# Side-chain replacements in a nanobody against a Rhodobacterales ferredoxin

The target is a ferredoxin from Rhodobacterales, or possibly one domain of it. Its site spans strands, helices and loops, mixing aromatic and aliphatic side chains with charged ones.

Target sequence: MFIIITDKPGEYSSELDANVQPVESWKYIFYGKQQATFTIGEVTSEDARIKIIDAQDASCVNSVPSKFFGDFSDIEAARAEINELIHFSDIDARLEKV

Starting nanobody: QVQLVESGGGLVQAGGSLRLSCAASRRSGRIYIMAWFRQAPGKEREFVAKINLWNNYATYGDSVKGRFTISRDNAEYLVYLQMDSLKPEDTAVYYCAADHDFFAGESEEAYKYWGQGTQVTVSS

This is the structural model for those sequences.
Amino acid sequence: MFIIITDKPGEYSSELDANVQPVESWKYIFYGKQQATFTIGEVTSEDARIKIIDAQDASCVNSVPSKFFGDFSDIEAARAEINELIHFSDIDARLEKV
Amino acid sequence: QVQLVESGGGLVQAGGSLRLSCAASRRSGRIYIMAWFRQAPGKEREFVAKINLWNNYATYGDSVKGRFTISRDNAEYLVYLQMDSLKPEDTAVYYCAADHDFFAGESEEAYKYWGQGTQVTVSS
């Protein structure tokens, strides 16, 4: 089972649980600037959680169950979802593999 | 299409609390951001709070930070605004807003879908 984790520079970062293995990451580039990083992770336990850490205050941490980040049966489904997340734009928006 | 229904508004004394709810009725497309705005008589619509439904990251307008809390239900597109330490200045129609843009900001132009509003009145 796969999930999609997001880091957004200047706003928040995501810390993966030991029960989530990162598979691949994509930079979201908008008008030549990175807006976010999407990471596809494989969940190895239903108990996995992701910590969302505020960029302005590192003591502000939100622990979120992995199920909030998707339930993708294969990596192609997760890739398709990432494209949907950015597809709304008619402007210079692209993904760059990390 | 997305339809939004607010509830929980009413009359409350200064220093009191209210909890607003917004339920999204979804037909197509994913909603990633839900937000609250408010409009007092004779004023422009003001950003109150937003939450990212993907990761629960929330932000607040300066005038409500520390007093209001936005949260969501795990099971549905259902968002709450807990309003504590209410002041007469919080009197307004509160609007729920939502958008498909994962990165929708704090401006009312960033949101495609809007509820009809719920009145909150704080008496002194």

All structures and outcomes here are computed, and none is measured. Numbering is sequential along each chain rather than by an antibody scheme. Each step modifies the incumbent, the best design so far, and is compared with it. Replacements are always in the binder.

## Step 1: Y32->V and Y57->S

In CDR1, Y32 hydrogen-bonds to target E81 and rests on L85. In CDR2, Y57 lies against target E11, Y12, I52 and D54, hydrogen-bonding to D54 and the E11 backbone. The variant is predicted to bind worse and is dropped. It has no reliable pose; both smaller side chains probably give up useful packing.

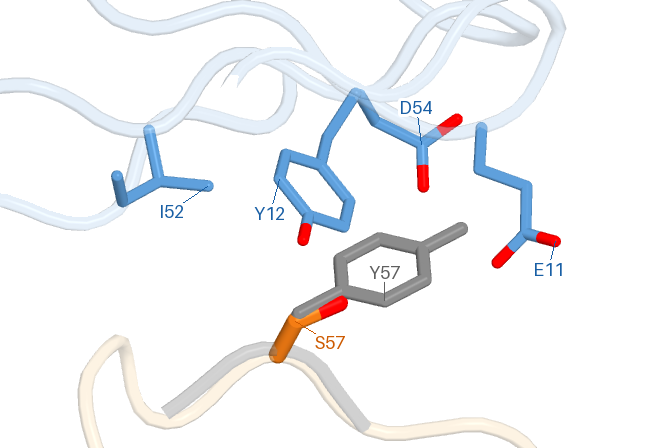
Y57->S overlaid on the earlier pose near target E11, Y12, I52 and D54, with the old side chain gray, the new orange and target residues blue. These views use one predicted model apiece and draw its polar contacts as dashes; the text counts only contacts that most of the models share.

## Step 2: Y57->F and A110->R

Y57 covers the same patch, while A110 in CDR3 has no stable contact. These replacements render the binder more potent in the prediction, and both are kept. F57 retains the packing without the hydrogen bonds, suggesting that the ring suffices. R110 reaches target F30, and binder D101 gains a hydrogen bond to target Y28. Neither replacement can be credited separately.

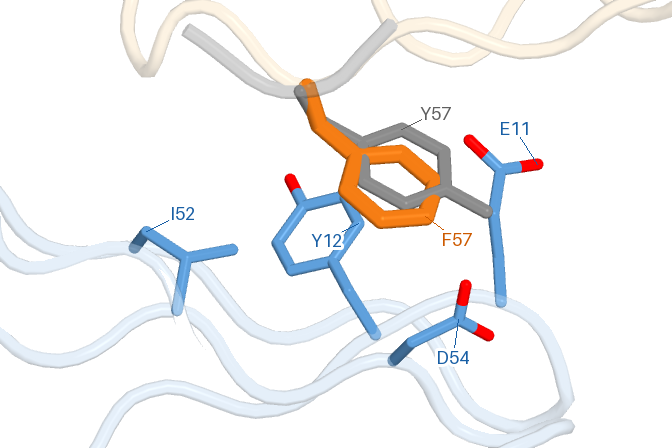
Y57->F beside target E11, Y12, I52 and D54.

## Step 3: N56->G and R110->S

N56 in CDR2 grazes target F68, and R110 rests on target F30. After the replacements, the modelled binder holds on about as tightly as the incumbent, which stays. G56 brushes target N62, and S110 has no lasting contact. Both original side chains appear dispensable.

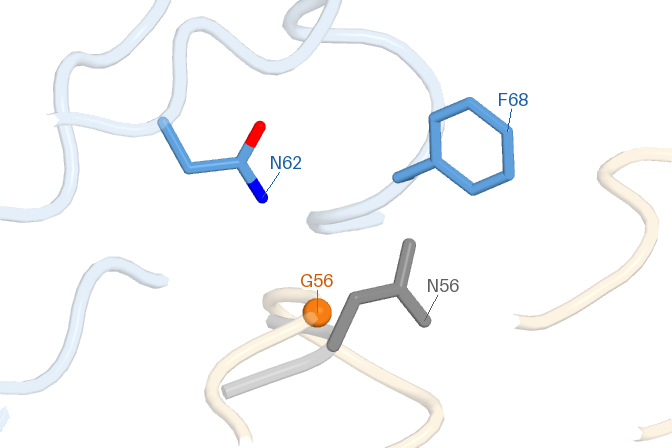
N56->G with target N62 and F68.

## Step 4: Y32->F and F57->M

Y32 contacts target E81 and L85, and F57 covers the patch around target Y12 and I52. The variant is predicted to bind worse and is set aside. No dependable pose emerges. Flexible methionine may fit the patch less well than a flat ring, although the lost hydroxyl at position 32 confounds that reading.

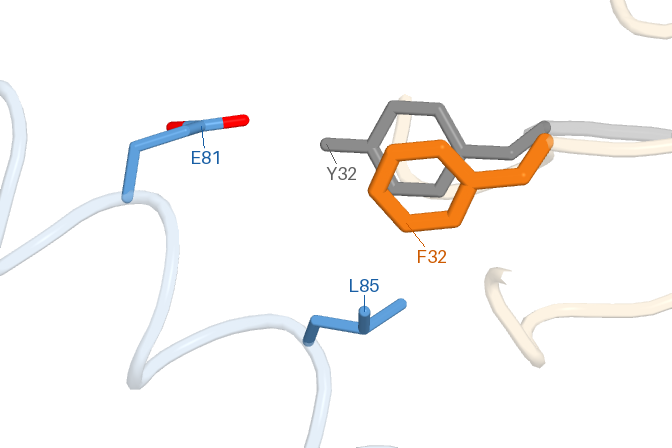
Y32->F overlaid on the earlier pose, with target E81 and L85.

## Step 5: G29->A and D101->F

G29 in CDR1 skims target F88, while D101 in CDR3 touches and hydrogen-bonds to target Y28. The computed outcome is a far looser binder than the incumbent, and the pair is rejected. The variant cannot be placed reliably. Phenylalanine may be too bulky at this polar position, or alanine may restrict CDR1.

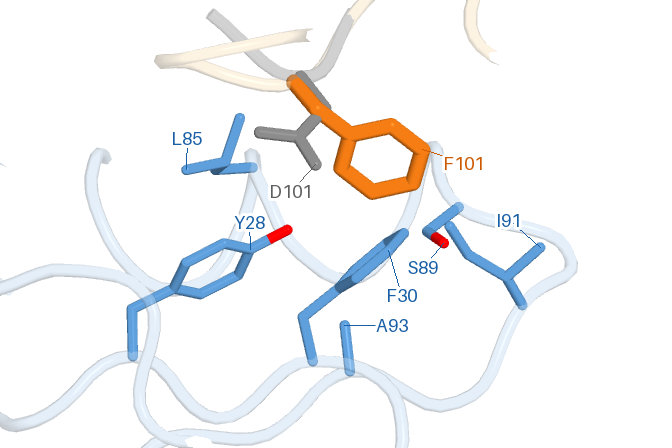
D101->F overlaid on the earlier pose, among target Y28, F30, L85 and I91.

## Step 6: F57->V and F103->L

F57 lies on the target Y12 patch. F103 in CDR3 sits among target T6, K8, Y28, A36 and F38, with its backbone hydrogen-bonded to K8. If both replacements are made, binding is expected to be far poorer, so neither is kept. The pose is uncertain, but smaller aliphatic groups plausibly fail to cover the strand surfaces that the rings occupy.

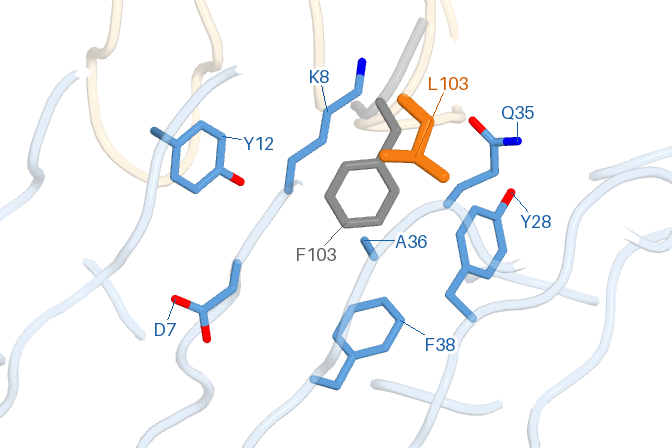
F103->L overlaid on the earlier pose, near target K8, Y28, A36 and F38.

## Step 7: K50->Q and D101->S

K50 in CDR2 forms a salt bridge with target E11, close to the like charge of target K8. D101 hydrogen-bonds to target Y28. This variant is dropped, as its predicted binding is worse. No trustworthy pose results; losing the salt bridge, or reach at position 101, may outweigh any relief of repulsion.

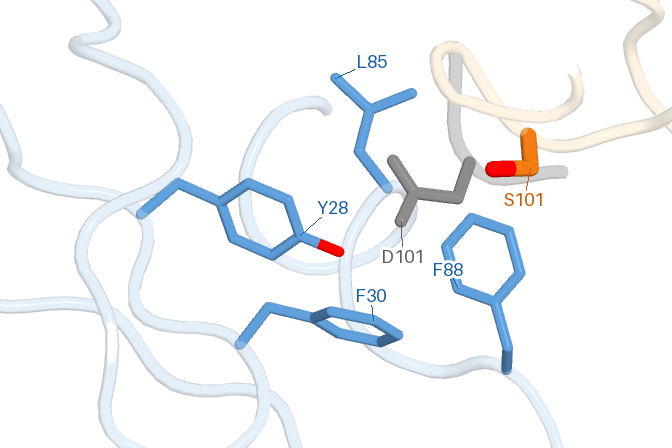
D101->S with target Y28, F30, L85 and F88.

## Step 8: R30->F and F57->D

R30 in CDR1 forms a salt bridge with target E81, and the patch beneath F57 includes target E11 and D54. The replacements render the modelled binder less potent and are discarded. Its contacts are unresolved. Removing a charge pair and bringing a carboxylate toward acidic residues are both plausible costs.

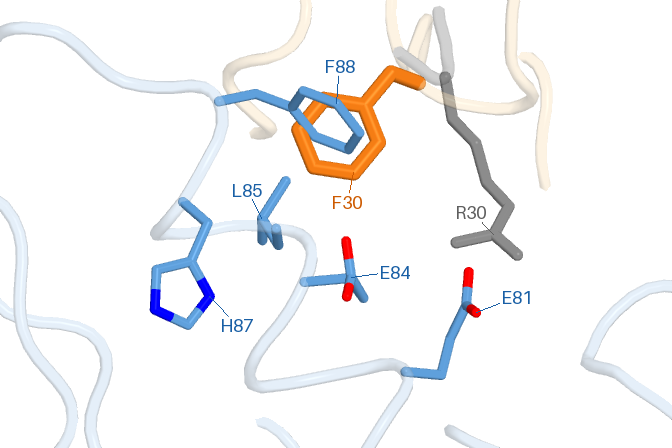
R30->F overlaid on the earlier pose, near target E81, E84, L85 and F88.

## Step 9: F102->L and K112->R

In CDR3, F102 packs against target T6, F38 and L85, while K112 grazes target F88 and D90. After the replacements, the binder is predicted to hold on far more tightly and becomes the incumbent. L102 only brushes target Y12 and L85, R112 remains peripheral, and binder W54 gains contact with target L85. These contacts do not readily explain so large a gain; leucine may let the neighbouring loops settle better.

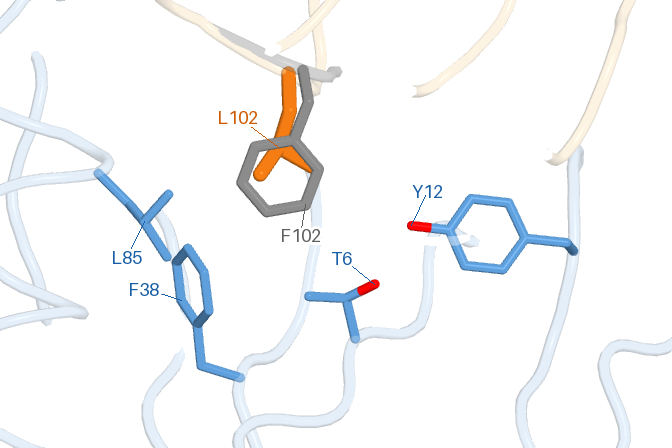
F102->L among target T6, Y12, F38 and L85.

## Step 10: N55->T and A104->P

N55 in CDR2 hydrogen-bonds to target Y12 and also touches I52 and F69. A104 in CDR3 skims target K8. The variant binds far worse in the prediction and is rejected. T55 loses the hydrogen bond and the F69 contact, and P104 has no stable partner. Hydrogen bonds from binder W54 to target I4 and from binder F103 to target K8 also vanish, suggesting that branching or proline rigidity disturbs the loops.

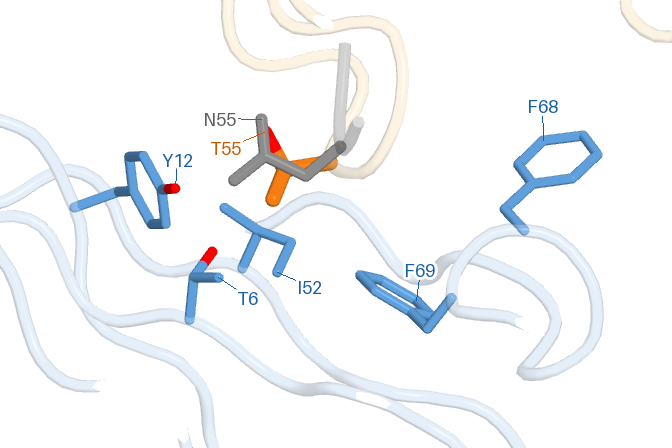
N55->T with target T6, Y12, I52, F68 and F69.

## Step 11: Y32->E and F103->S

Y32 now rests only on target L85, and F103 fills its site by target Y28, A36 and F38. The computed result is much looser binding, so the incumbent stands. No credible pose is found. Serine probably leaves that site empty, while glutamate puts charge beside a leucine on an acidic target helix.

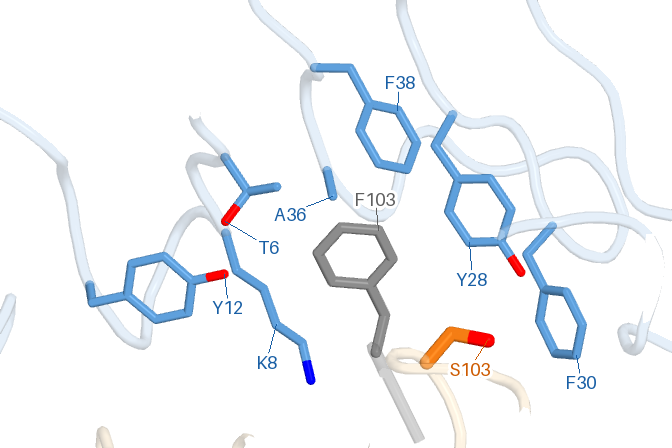
F103->S overlaid on the earlier pose, among target T6, K8, Y28, A36 and F38.

## Step 12: R110->S and R112->E

R110 lies against target F30, and R112 lightly touches target F88, S89 and D90. If both are replaced, binding is expected to be comparable, and the incumbent remains. Neither new residue makes a steady contact. The tolerated charge reversal hints that L102 matters more than R112 in step 9.

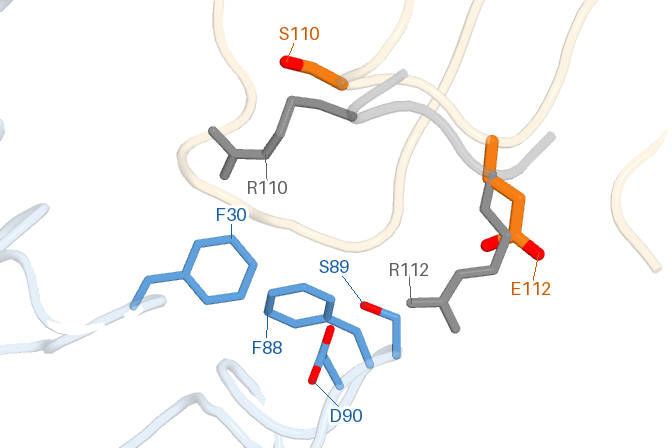
R112->E and R110->S with target F30, F88, S89 and D90.

## Step 13: F57->Y and L102->F

F57 covers the target Y12 patch, and L102 brushes target Y12 and L85; both revert to their starting residues. The variant is predicted to bind far worse and is dropped. It lacks a reliable pose. Since both introduced arginines remain, the result supports a contribution from F57, L102 or both.

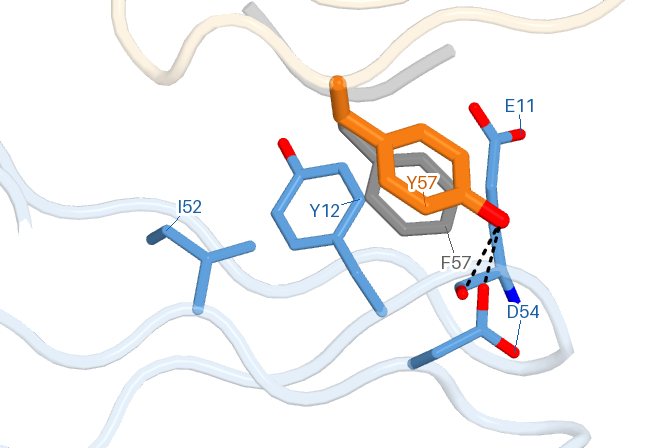
F57->Y beside target E11, Y12, I52 and D54.

## Step 14: D101->N

D101 hydrogen-bonds to target Y28. Its replacement renders the binder more potent in the prediction and is carried forward. N101 keeps that bond, touches target I86 and hydrogen-bonds to its backbone, while binder L102 gains a backbone-to-backbone bond with target L85. The likely advantage is a neutral group of similar size that can donate as well as accept hydrogen bonds.

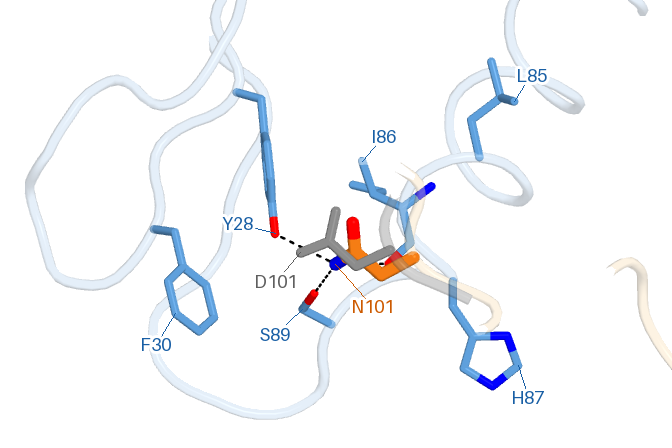
D101->N near target Y28, L85, I86 and H87.

## Step 15: Y32->M and G105->P

In this incumbent, Y32 hydrogen-bonds to target E81 and touches E84 and L85. G105 in CDR3 has no stable contact. After the replacements, the modelled binder holds on more tightly, and both are kept. M32 retains only target L85, while P105 meets target Y31 and Q34. Binder F103 adds target F30, although binder N101 loses its bonds to target Y28 and I86. New packing and a stiffer CDR3 may outweigh the lost hydrogen bonds.

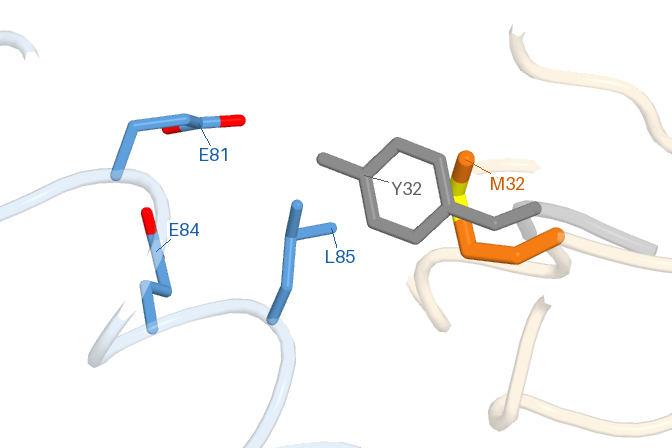
Y32->M with target E81, E84 and L85.

## Step 16: F57->Y and F103->W

F57 occupies its usual patch, and F103 contacts target T6, K8, Y28, F30, A36 and F38. The variant is predicted to bind far worse and is rejected. Y57 regains hydrogen bonds to target E11 and D54. W103 bonds to target Y12 but loses F30, and binder P105 loses target Y31. The larger ring may shift CDR3, and the added bonds may not repay the cost of desolvating polar groups.

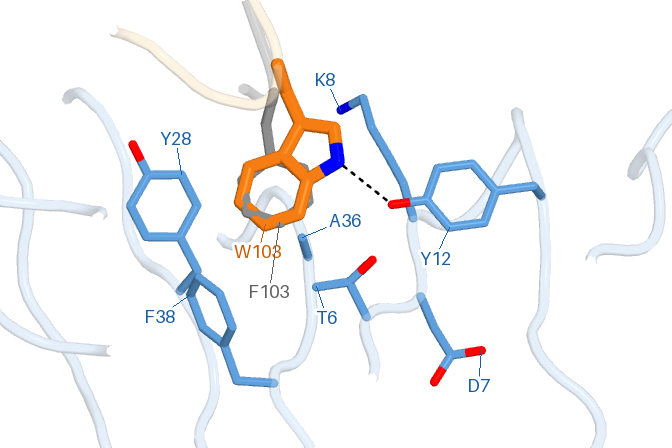
F103->W among target T6, K8, Y12, Y28, A36 and F38.

## The resulting design

The overall best design comes from step 15 and is predicted to bind far better than the start, with a confidently modelled interface. It carries Y32->M, Y57->F, D101->N, F102->L, G105->P, A110->R and K112->R.

Final sequence: QVQLVESGGGLVQAGGSLRLSCAASRRSGRIMIMAWFRQAPGKEREFVAKINLWNNFATYGDSVKGRFTISRDNAEYLVYLQMDSLKPEDTAVYYCAADHNLFAPESEERYRYWGQGTQVTVSS

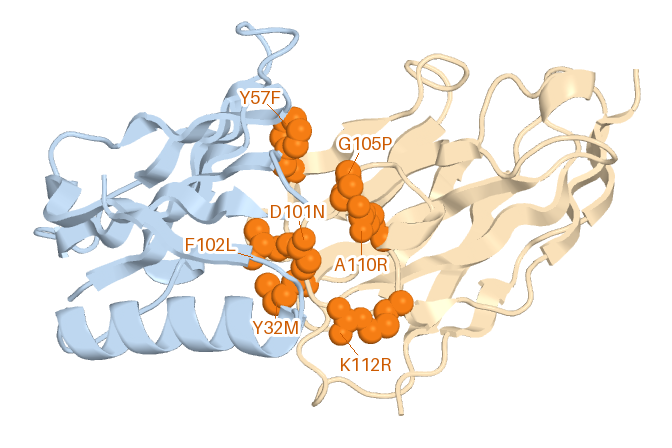
The final complex, with the target pale blue, the binder pale orange and side chains that differ from the start as orange spheres.

## What this target wants

The predictions favor phenylalanine at binder positions 57 and 103, one over target Y12 and I52, the other among target Y28, A36 and F38. Polar contacts surround these rings: binder R30 and K50 pair with target E81 and E11, binder N52 and N55 hydrogen-bond to target Y12, and binder W54 bonds to the target I4 backbone.

In CDR3, they favor asparagine over aspartate at 101, leucine at 102 and proline at 105, alongside methionine at CDR1 position 32 against target L85. Only the preference at 101 rests on an isolated replacement. Binder positions 56, 110 and 112 appear tolerant.

The predictions disfavor variants that shrink either phenylalanine, add polarity or bulk to them, remove the salt bridges, or combine threonine at 55 with proline at 104. Well-fitted packing appears to matter more here than additional hydrogen bonds.